# Side-chain changes in a nanobody designed against CbiE

The starting design is a nanobody modelled against a patch of helices and loops on the CbiE subunit of bacterial precorrin-6y C5,15-methyltransferase (decarboxylating). All structures here, and every gain, loss or lack of effect, are computed rather than measured.

Target: MANEDPPPPSPLGGEGGDEGNRKGDMNKVYIIGIGSGTEDYLLPVARKEIESSDCLVGGKRALRLFQFLSKEERLLEGNFEQVIPFLLKEREKKKIAVLVSGDPGLYSFLGTISQVLRKEDYVVIPGVSTVQIAFARIGERWEDATLLSLHGRKMDDLAARVKISIKTFLFTDPGFPPEKIAAYLLEKGVENRRAIVLENLTYPDERIVDTDLKSLRGMEGFGLCVMIIKKERE

Starting nanobody: QVQLQESGGGLVQPGGSLRLSCAASGSNVNIRHMGWYRQVPGKERELVATISSSGWTNFADSARGRFTISRGNAKNTVYLQMNNLKPEDTAVYYCWSLSAYPDDEDTWGQGTQVTVSS

Backbone model:
């Protein structure tokens, strides 16, 4: 909904020249959680904001989900130094939707946006996180889970954090797949806990492997996945 | 892999109507985006209308208001109803499909000619 500080150049009473100087006239950037990457987990509020946007920014998977809308696209895959200036300049004339997998509150580009834009310059639309879907698949509550991400990085204290937690959820990285995570945890002295690997959640080729760390380290060939590592009750 | 089979093209007078059909076969057809593009010789293919697996539609400006797109209950057939046809709608119409999965390429039909006589 456009507000009182609308937009066209027109100028009436001199405001045309001054509109370029008013921060309130620039479009807000929308950071939109798209859920699992299928339409089934796309919230109606996210759909509404995406449909009304001029430009979509996101990873390949996110952009592909909306390719049928034929909107202007900008790829976001670790090229932050090119994407940030693009956002700052293009929001002057365009409603930009930045698409993030799951929910923007978890390990997303929102972290970067909040450092370069003021809170009044962006809007966050939540989405259904992969965490929620993963725990739903195994029928368990997750308010007591430790949530960690290994995506794009190593975590030297991973074993220590797993040891002190009853439940740990991990966003994984292709460079550190589940079998290597299992080997690492066992090497660092984590006991043989239940380990659940959830691949391609919500896609037709979804697969859930419910096993333990010892067995998991002997496996291979995992694709896009997340993990749950649990300490069983006595 | 998906295969697309078009039908319904032909010759029509200005102001007339045609209904194009596209039948898709293969794995995971029910979750694919589908739609129609058209091409005039010497020009690039251009969007006409698309529809997502859930029925969310998109139209080029030239088609909006005159054309409708729909999808059969089994989601394996897409229809383009073209009304109030004009000579500038003359083109080869291609069925298009895209899987929501990463790394799959677009799939195109063989094309069906629509000719609106001037």

Numbering is sequential along each chain and follows no antibody scheme. In the binder's CDR2, Trp56 lies against target Arg47, Glu51, Phe66, Phe68 and Leu69, while Ser52, Ser53 and Ser54 hydrogen-bond to target Glu39. All three CDRs meet target Phe68, and CDR3 also reaches target Arg61, Arg64, Tyr203 and Pro204. Each mutant is made from, and compared with, the best design so far.

## P102R

P102R is computed to be favorable and is carried forward. In CDR3, proline's contact with target Arg61 gives way to a backbone hydrogen bond to target Arg64, which also gains a salt bridge from binder Asp103. Binder Tyr101 loses its bond to that arginine, and binder Asn28 leaves target Pro204. Removing proline's ring may free the loop to settle differently.

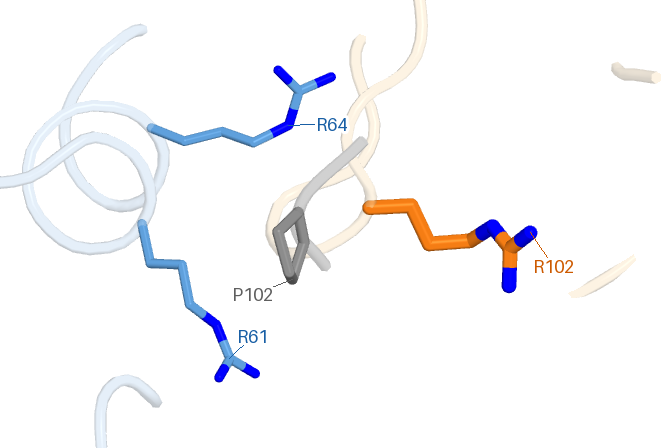
P102R beside target Arg61 and Arg64, with the old side chain gray, the new one orange and target residues blue. Here and below, any dashes link polar atoms that lie close in one sampled model; the text follows the consensus of the predictions, so the two can differ.

## N58S

N58S is expected to reduce affinity. The CDR2 asparagine hydrogen-bonds to the backbone of target Phe68 and Leu69. Serine still touches Leu69 but makes neither bond, probably because it is too short.

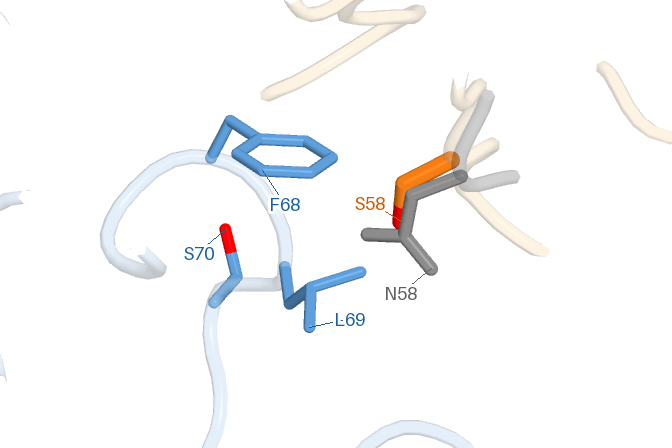
N58S with target Phe68, Leu69 and Ser70.

## S53K and W56R

With S53K and W56R, the nanobody is far less likely to bind, by the model, and cannot be placed reliably. Binder Ser53 only grazes target Glu39 beforehand, whereas Trp56 covers a broad patch and hydrogen-bonds to target Glu51. Losing the ring is the likelier cause, though the changes are not separated.

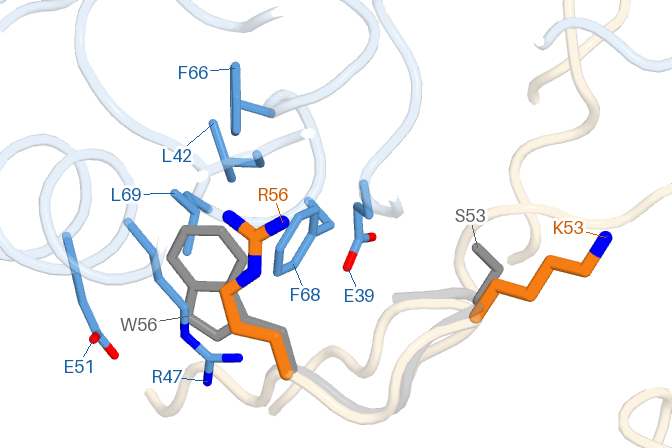
S53K and W56R laid onto the earlier pose, near target Glu39, Arg47, Glu51 and Phe68.

## R102F and D104M

The pair R102F and D104M is computed to be strongly unfavorable. Both original CDR3 residues bond to target Arg64 through the backbone. With two hydrophobic replacements the binding position is uncertain, so no new contacts are available to explain the result.

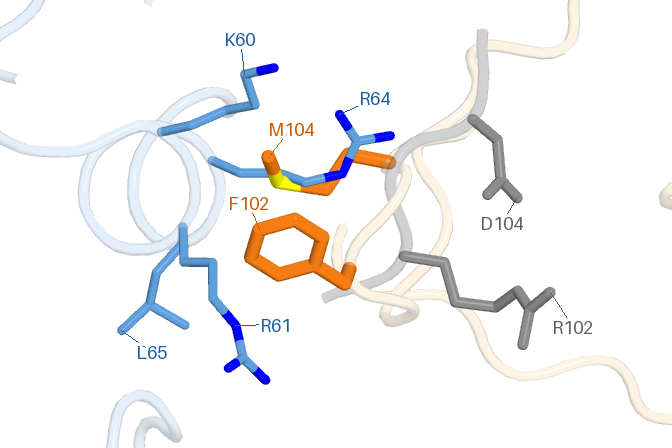
R102F and D104M laid onto the earlier pose, with target Lys60, Arg61, Arg64 and Leu65.

## W56F and D103W

Combining W56F with D103W is expected to reduce affinity sharply, and no dependable complex emerges. Phenylalanine lacks the ring NH that binder Trp56 offers target Glu51, and tryptophan cannot keep binder Asp103's salt bridge to target Arg64. Either loss may contribute.

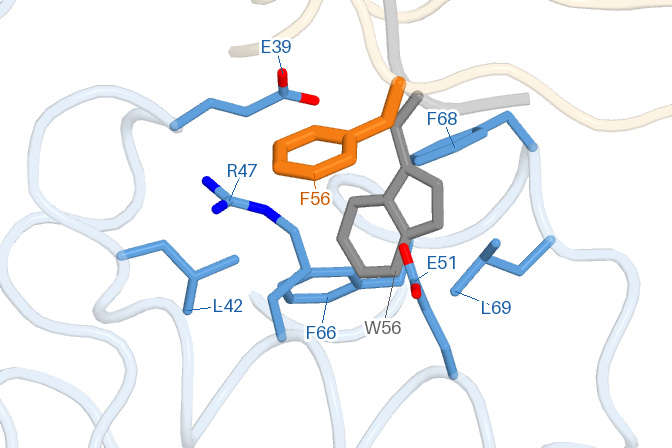
W56F among target Arg47, Glu51, Phe66, Phe68 and Leu69.

## W56L

W56L alone is computed to be highly unfavorable, leaving the nanobody without a well-defined placement. Leucine is hydrophobic but smaller than tryptophan, and its side chain cannot hydrogen-bond to target Glu51. This patch appears to need the broad indole ring, its hydrogen bond, or both.

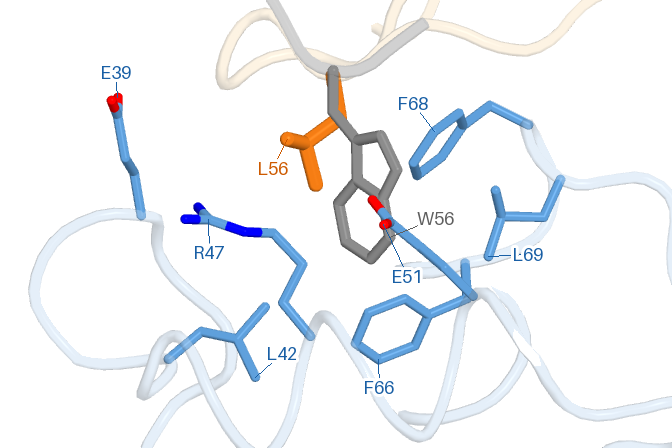
W56L among target Arg47, Glu51, Phe66, Phe68 and Leu69.

## W96Y

By the model, the W96Y mutant is less likely to bind. Trp96 in CDR3 rests against target Phe68, whereas tyrosine only brushes target Gln67, suggesting that the smaller ring cannot fill the same space. Binder Asp103 also loses its salt bridge to target Arg64.

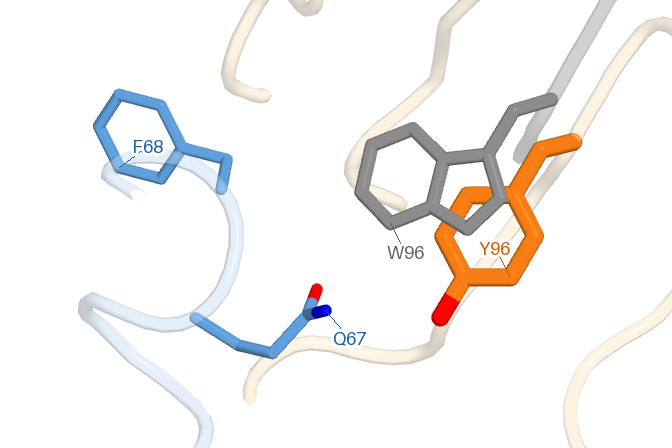
W96Y with target Gln67 and Phe68.

## S52T and R102G

Together, S52T and R102G are expected to reduce affinity greatly. Binder Thr52 keeps serine's contacts with target Glu39 and Phe68, but Gly102 loses the backbone bond to target Arg64. Hydrogen bonds from binder His33 and Ser99 to the same helix also disappear. Glycine may loosen CDR3, although threonine's part is not isolated.

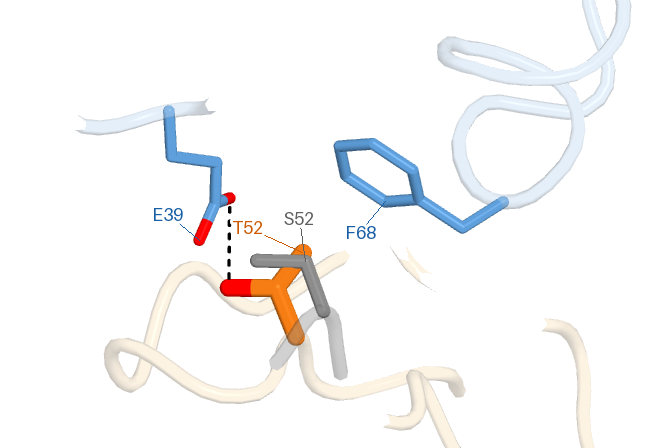
S52T with target Glu39 and Phe68.

## S53R and D104G

S53R with D104G is computed to be roughly neutral and is not kept. Binder Arg53, like serine, hardly meets target Glu39, and Gly104 gives up the backbone bond to target Arg64. The nanobody shifts, and gains may offset losses: its Asn58 acquires a hydrogen bond to target Ser70, while its His33 loses one to target Arg64.

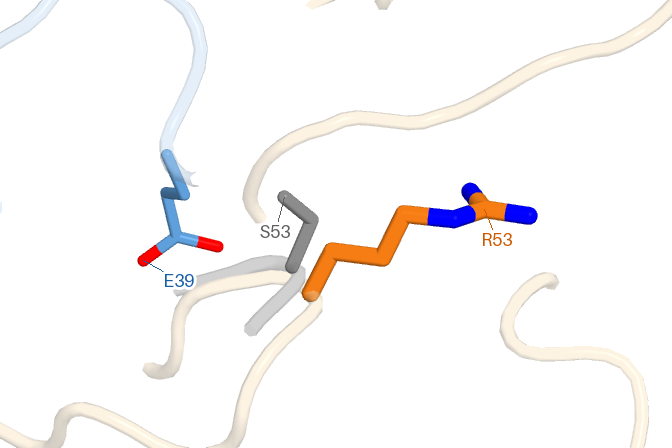
S53R beside target Glu39.

## S53A and D104N

The S53A and D104N mutant is less likely to bind, by the model. Binder position 53 stays in marginal contact with target Glu39, and Asn104 retains the backbone bond to target Arg64. The contacts do not explain the decline.

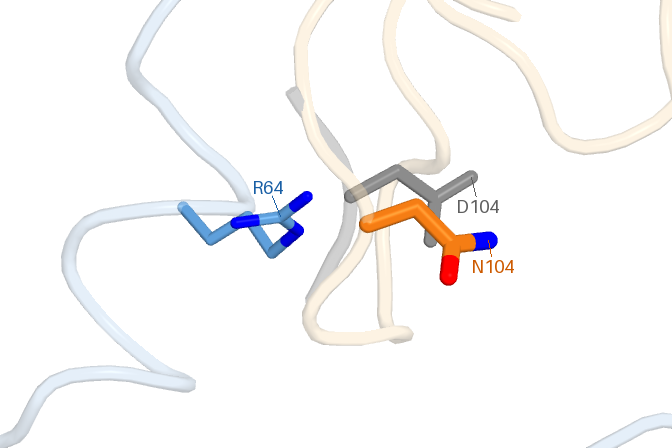
D104N beside target Arg64.

## H33N and Y101Q

H33N and Y101Q together are expected to enhance affinity, and both are kept. Asn33 in CDR1 preserves histidine's contacts with target Leu65 and Phe68 but not Arg64. Gln101 in CDR3 stays against target Pro204 and leaves Tyr203.

The nanobody shifts, so that its Arg32 bonds to the backbone of target Leu65 and its Trp56 reaches target Ile50, while its Ser99 and Arg102 lose their bonds to target Arg64. The smaller side chains may permit a better overall fit, but neither can be credited alone.

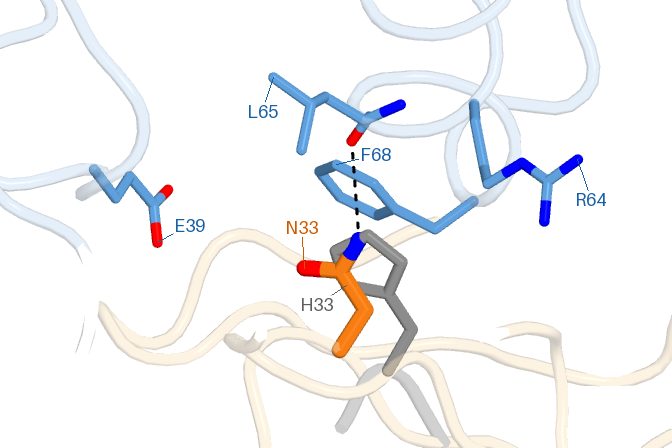
H33N with target Glu39, Arg64, Leu65 and Phe68.

## D103W

On its own, D103W is computed to be unfavorable. Binder Asp103 now forms a salt bridge with target Arg61; tryptophan instead leans on that arginine and makes a backbone bond to target Arg64. These contacts apparently do not repay the loss of the charge pair and of binder Arg32's bond to target Leu65.

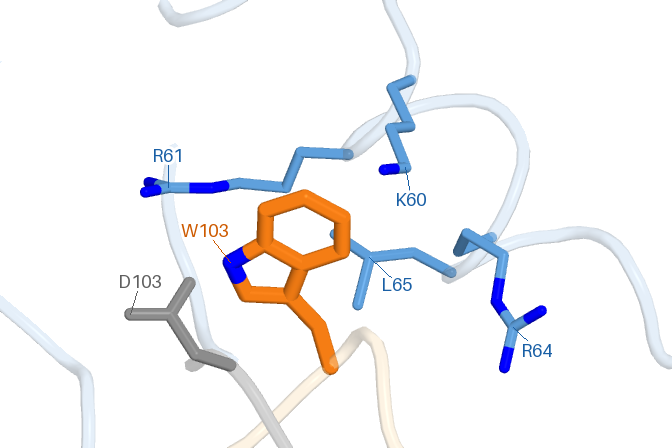
D103W with target Lys60, Arg61, Arg64 and Leu65, the old binder laid onto the new pose.

## E105Y

E105Y makes the nanobody much less likely to bind, by the model. Glu105 in CDR3 forms a salt bridge with target Arg64, whereas tyrosine finds no lasting partner. Binder Arg32, Asn33 and Ser53 lose hydrogen bonds too, so the charge pair may help steady the wider interface.

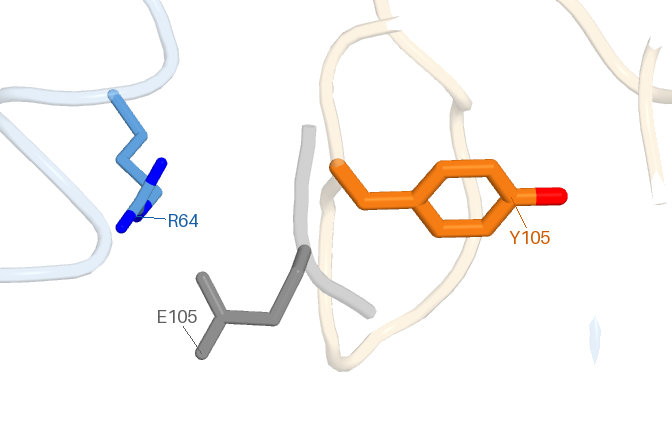
E105Y beside target Arg64.

## S53G and D104L

The combination of S53G and D104L is computed to be favorable and becomes the best design so far. Binder Gly53 loses serine's side-chain bond to target Glu39 but keeps the backbone one. Where binder Asp104 only skims target Arg64, leucine makes a backbone bond to it and nestles against target Arg61 and Leu65. This added packing may outweigh losses such as binder Asp103's salt bridge, though glycine could also contribute.

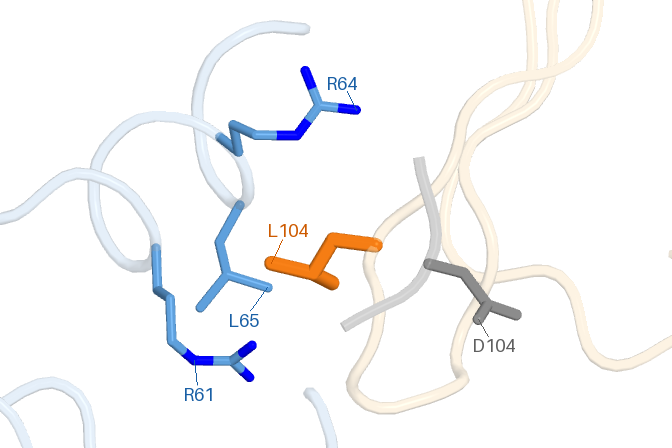
D104L with target Arg61, Arg64 and Leu65.

## N33S and W96F

N33S plus W96F is expected to reduce affinity severely, and the complex becomes too uncertain to assign contacts. Binder Asn33 and Trp96 both touch target Phe68, and Asn33 also bonds to the backbone of target Leu65. Shrinking both probably leaves that phenylalanine poorly enclosed.

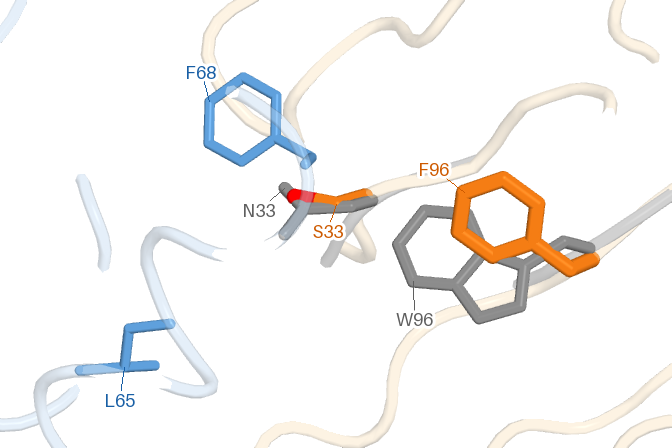
N33S and W96F laid onto the earlier pose, with target Leu65 and Phe68.

## R32F and S54N

By the model, R32F with S54N is far less likely to bind. Binder Arg32 hydrogen-bonds to the backbone of target Gly37 and lies along Glu39 and Leu65, while binder Ser54 bonds to Glu39. Neither replacement holds a stable contact and the nanobody moves, suggesting that one or both polar anchors set its position.

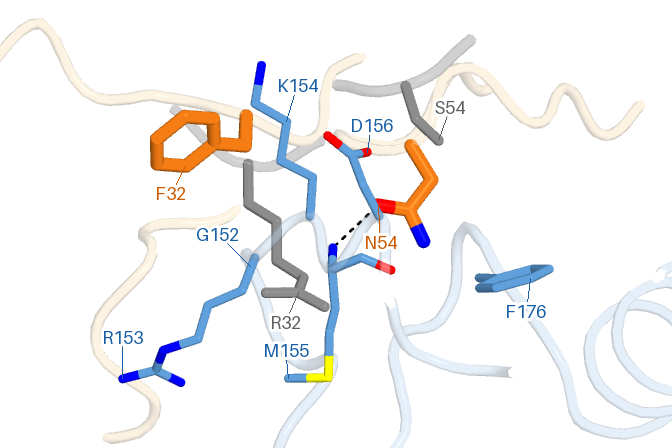
R32F and S54N with target Gly152 to Asp156 and Phe176, the old binder laid onto the new pose.

## R32D and R102S

R32D and R102S are jointly computed to be unfavorable. Binder Asp32 loses arginine's contacts, perhaps because it is short and repelled by target Glu39. Binder Ser102 removes a positive charge near target Arg61 and makes a backbone bond to Arg64 instead, but gives up packing against target Tyr203 and Leu224. The nanobody shifts, and the charge relief apparently does not cover the losses.

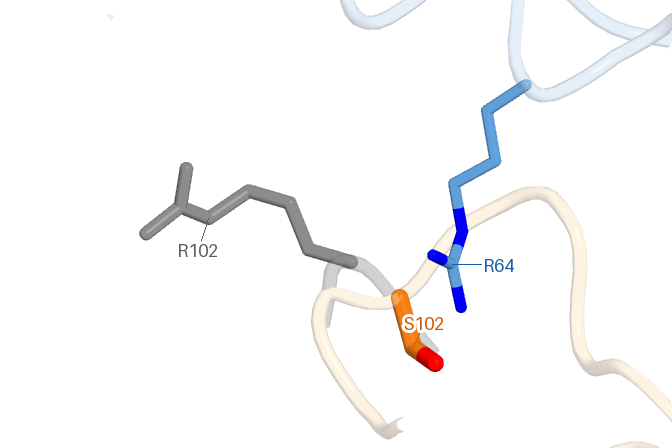
R102S beside target Arg64, the old binder laid onto the new pose.

## The design with H33N, S53G, Y101Q, P102R and D104L

The best design overall carries these five changes and is, by the model, far more likely to bind than the starting nanobody.

Final nanobody: QVQLQESGGGLVQPGGSLRLSCAASGSNVNIRNMGWYRQVPGKERELVATISGSGWTNFADSARGRFTISRGNAKNTVYLQMNNLKPEDTAVYYCWSLSAQRDLEDTWGQGTQVTVSS

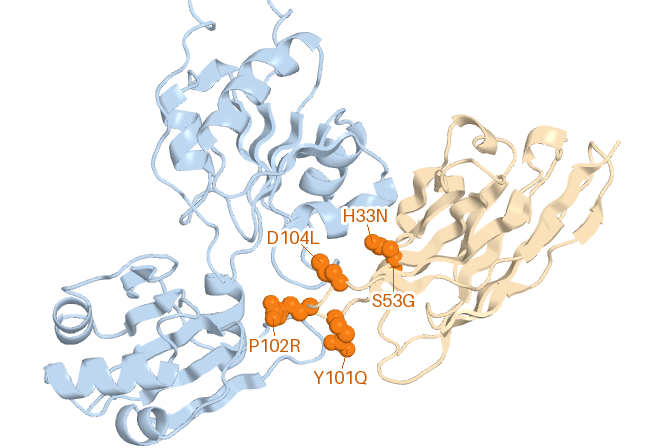
The whole final complex, with the target pale blue, the binder pale orange and side chains that differ from the start as orange spheres.

## What this target wants from a binder

The predictions favor tryptophan at binder positions 56 and 96, the first spanning the helical patch around target Glu51 and the second meeting target Phe68. Around them, they favor polar groups with enough reach to bond to the target backbone, as in binder Asn58, Asn33 and Arg32, and small residues at 52 to 54 that hydrogen-bond to target Glu39.

In CDR3, the favored design has Gln101 against target Pro204, a long Arg102 extending to target Tyr203 and Leu224, and a hydrophobic Leu104 against target Arg61 and Leu65. The evidence at binder positions 32, 33, 52 to 54, 101 and 104 comes only from paired changes.

The predictions disfavor shrinking either tryptophan, shortening Asn58, or putting aromatic residues in place of binder Asp103 and Glu105. Both acids pair with target arginines in an intermediate design, although neither salt bridge appears in the final interface.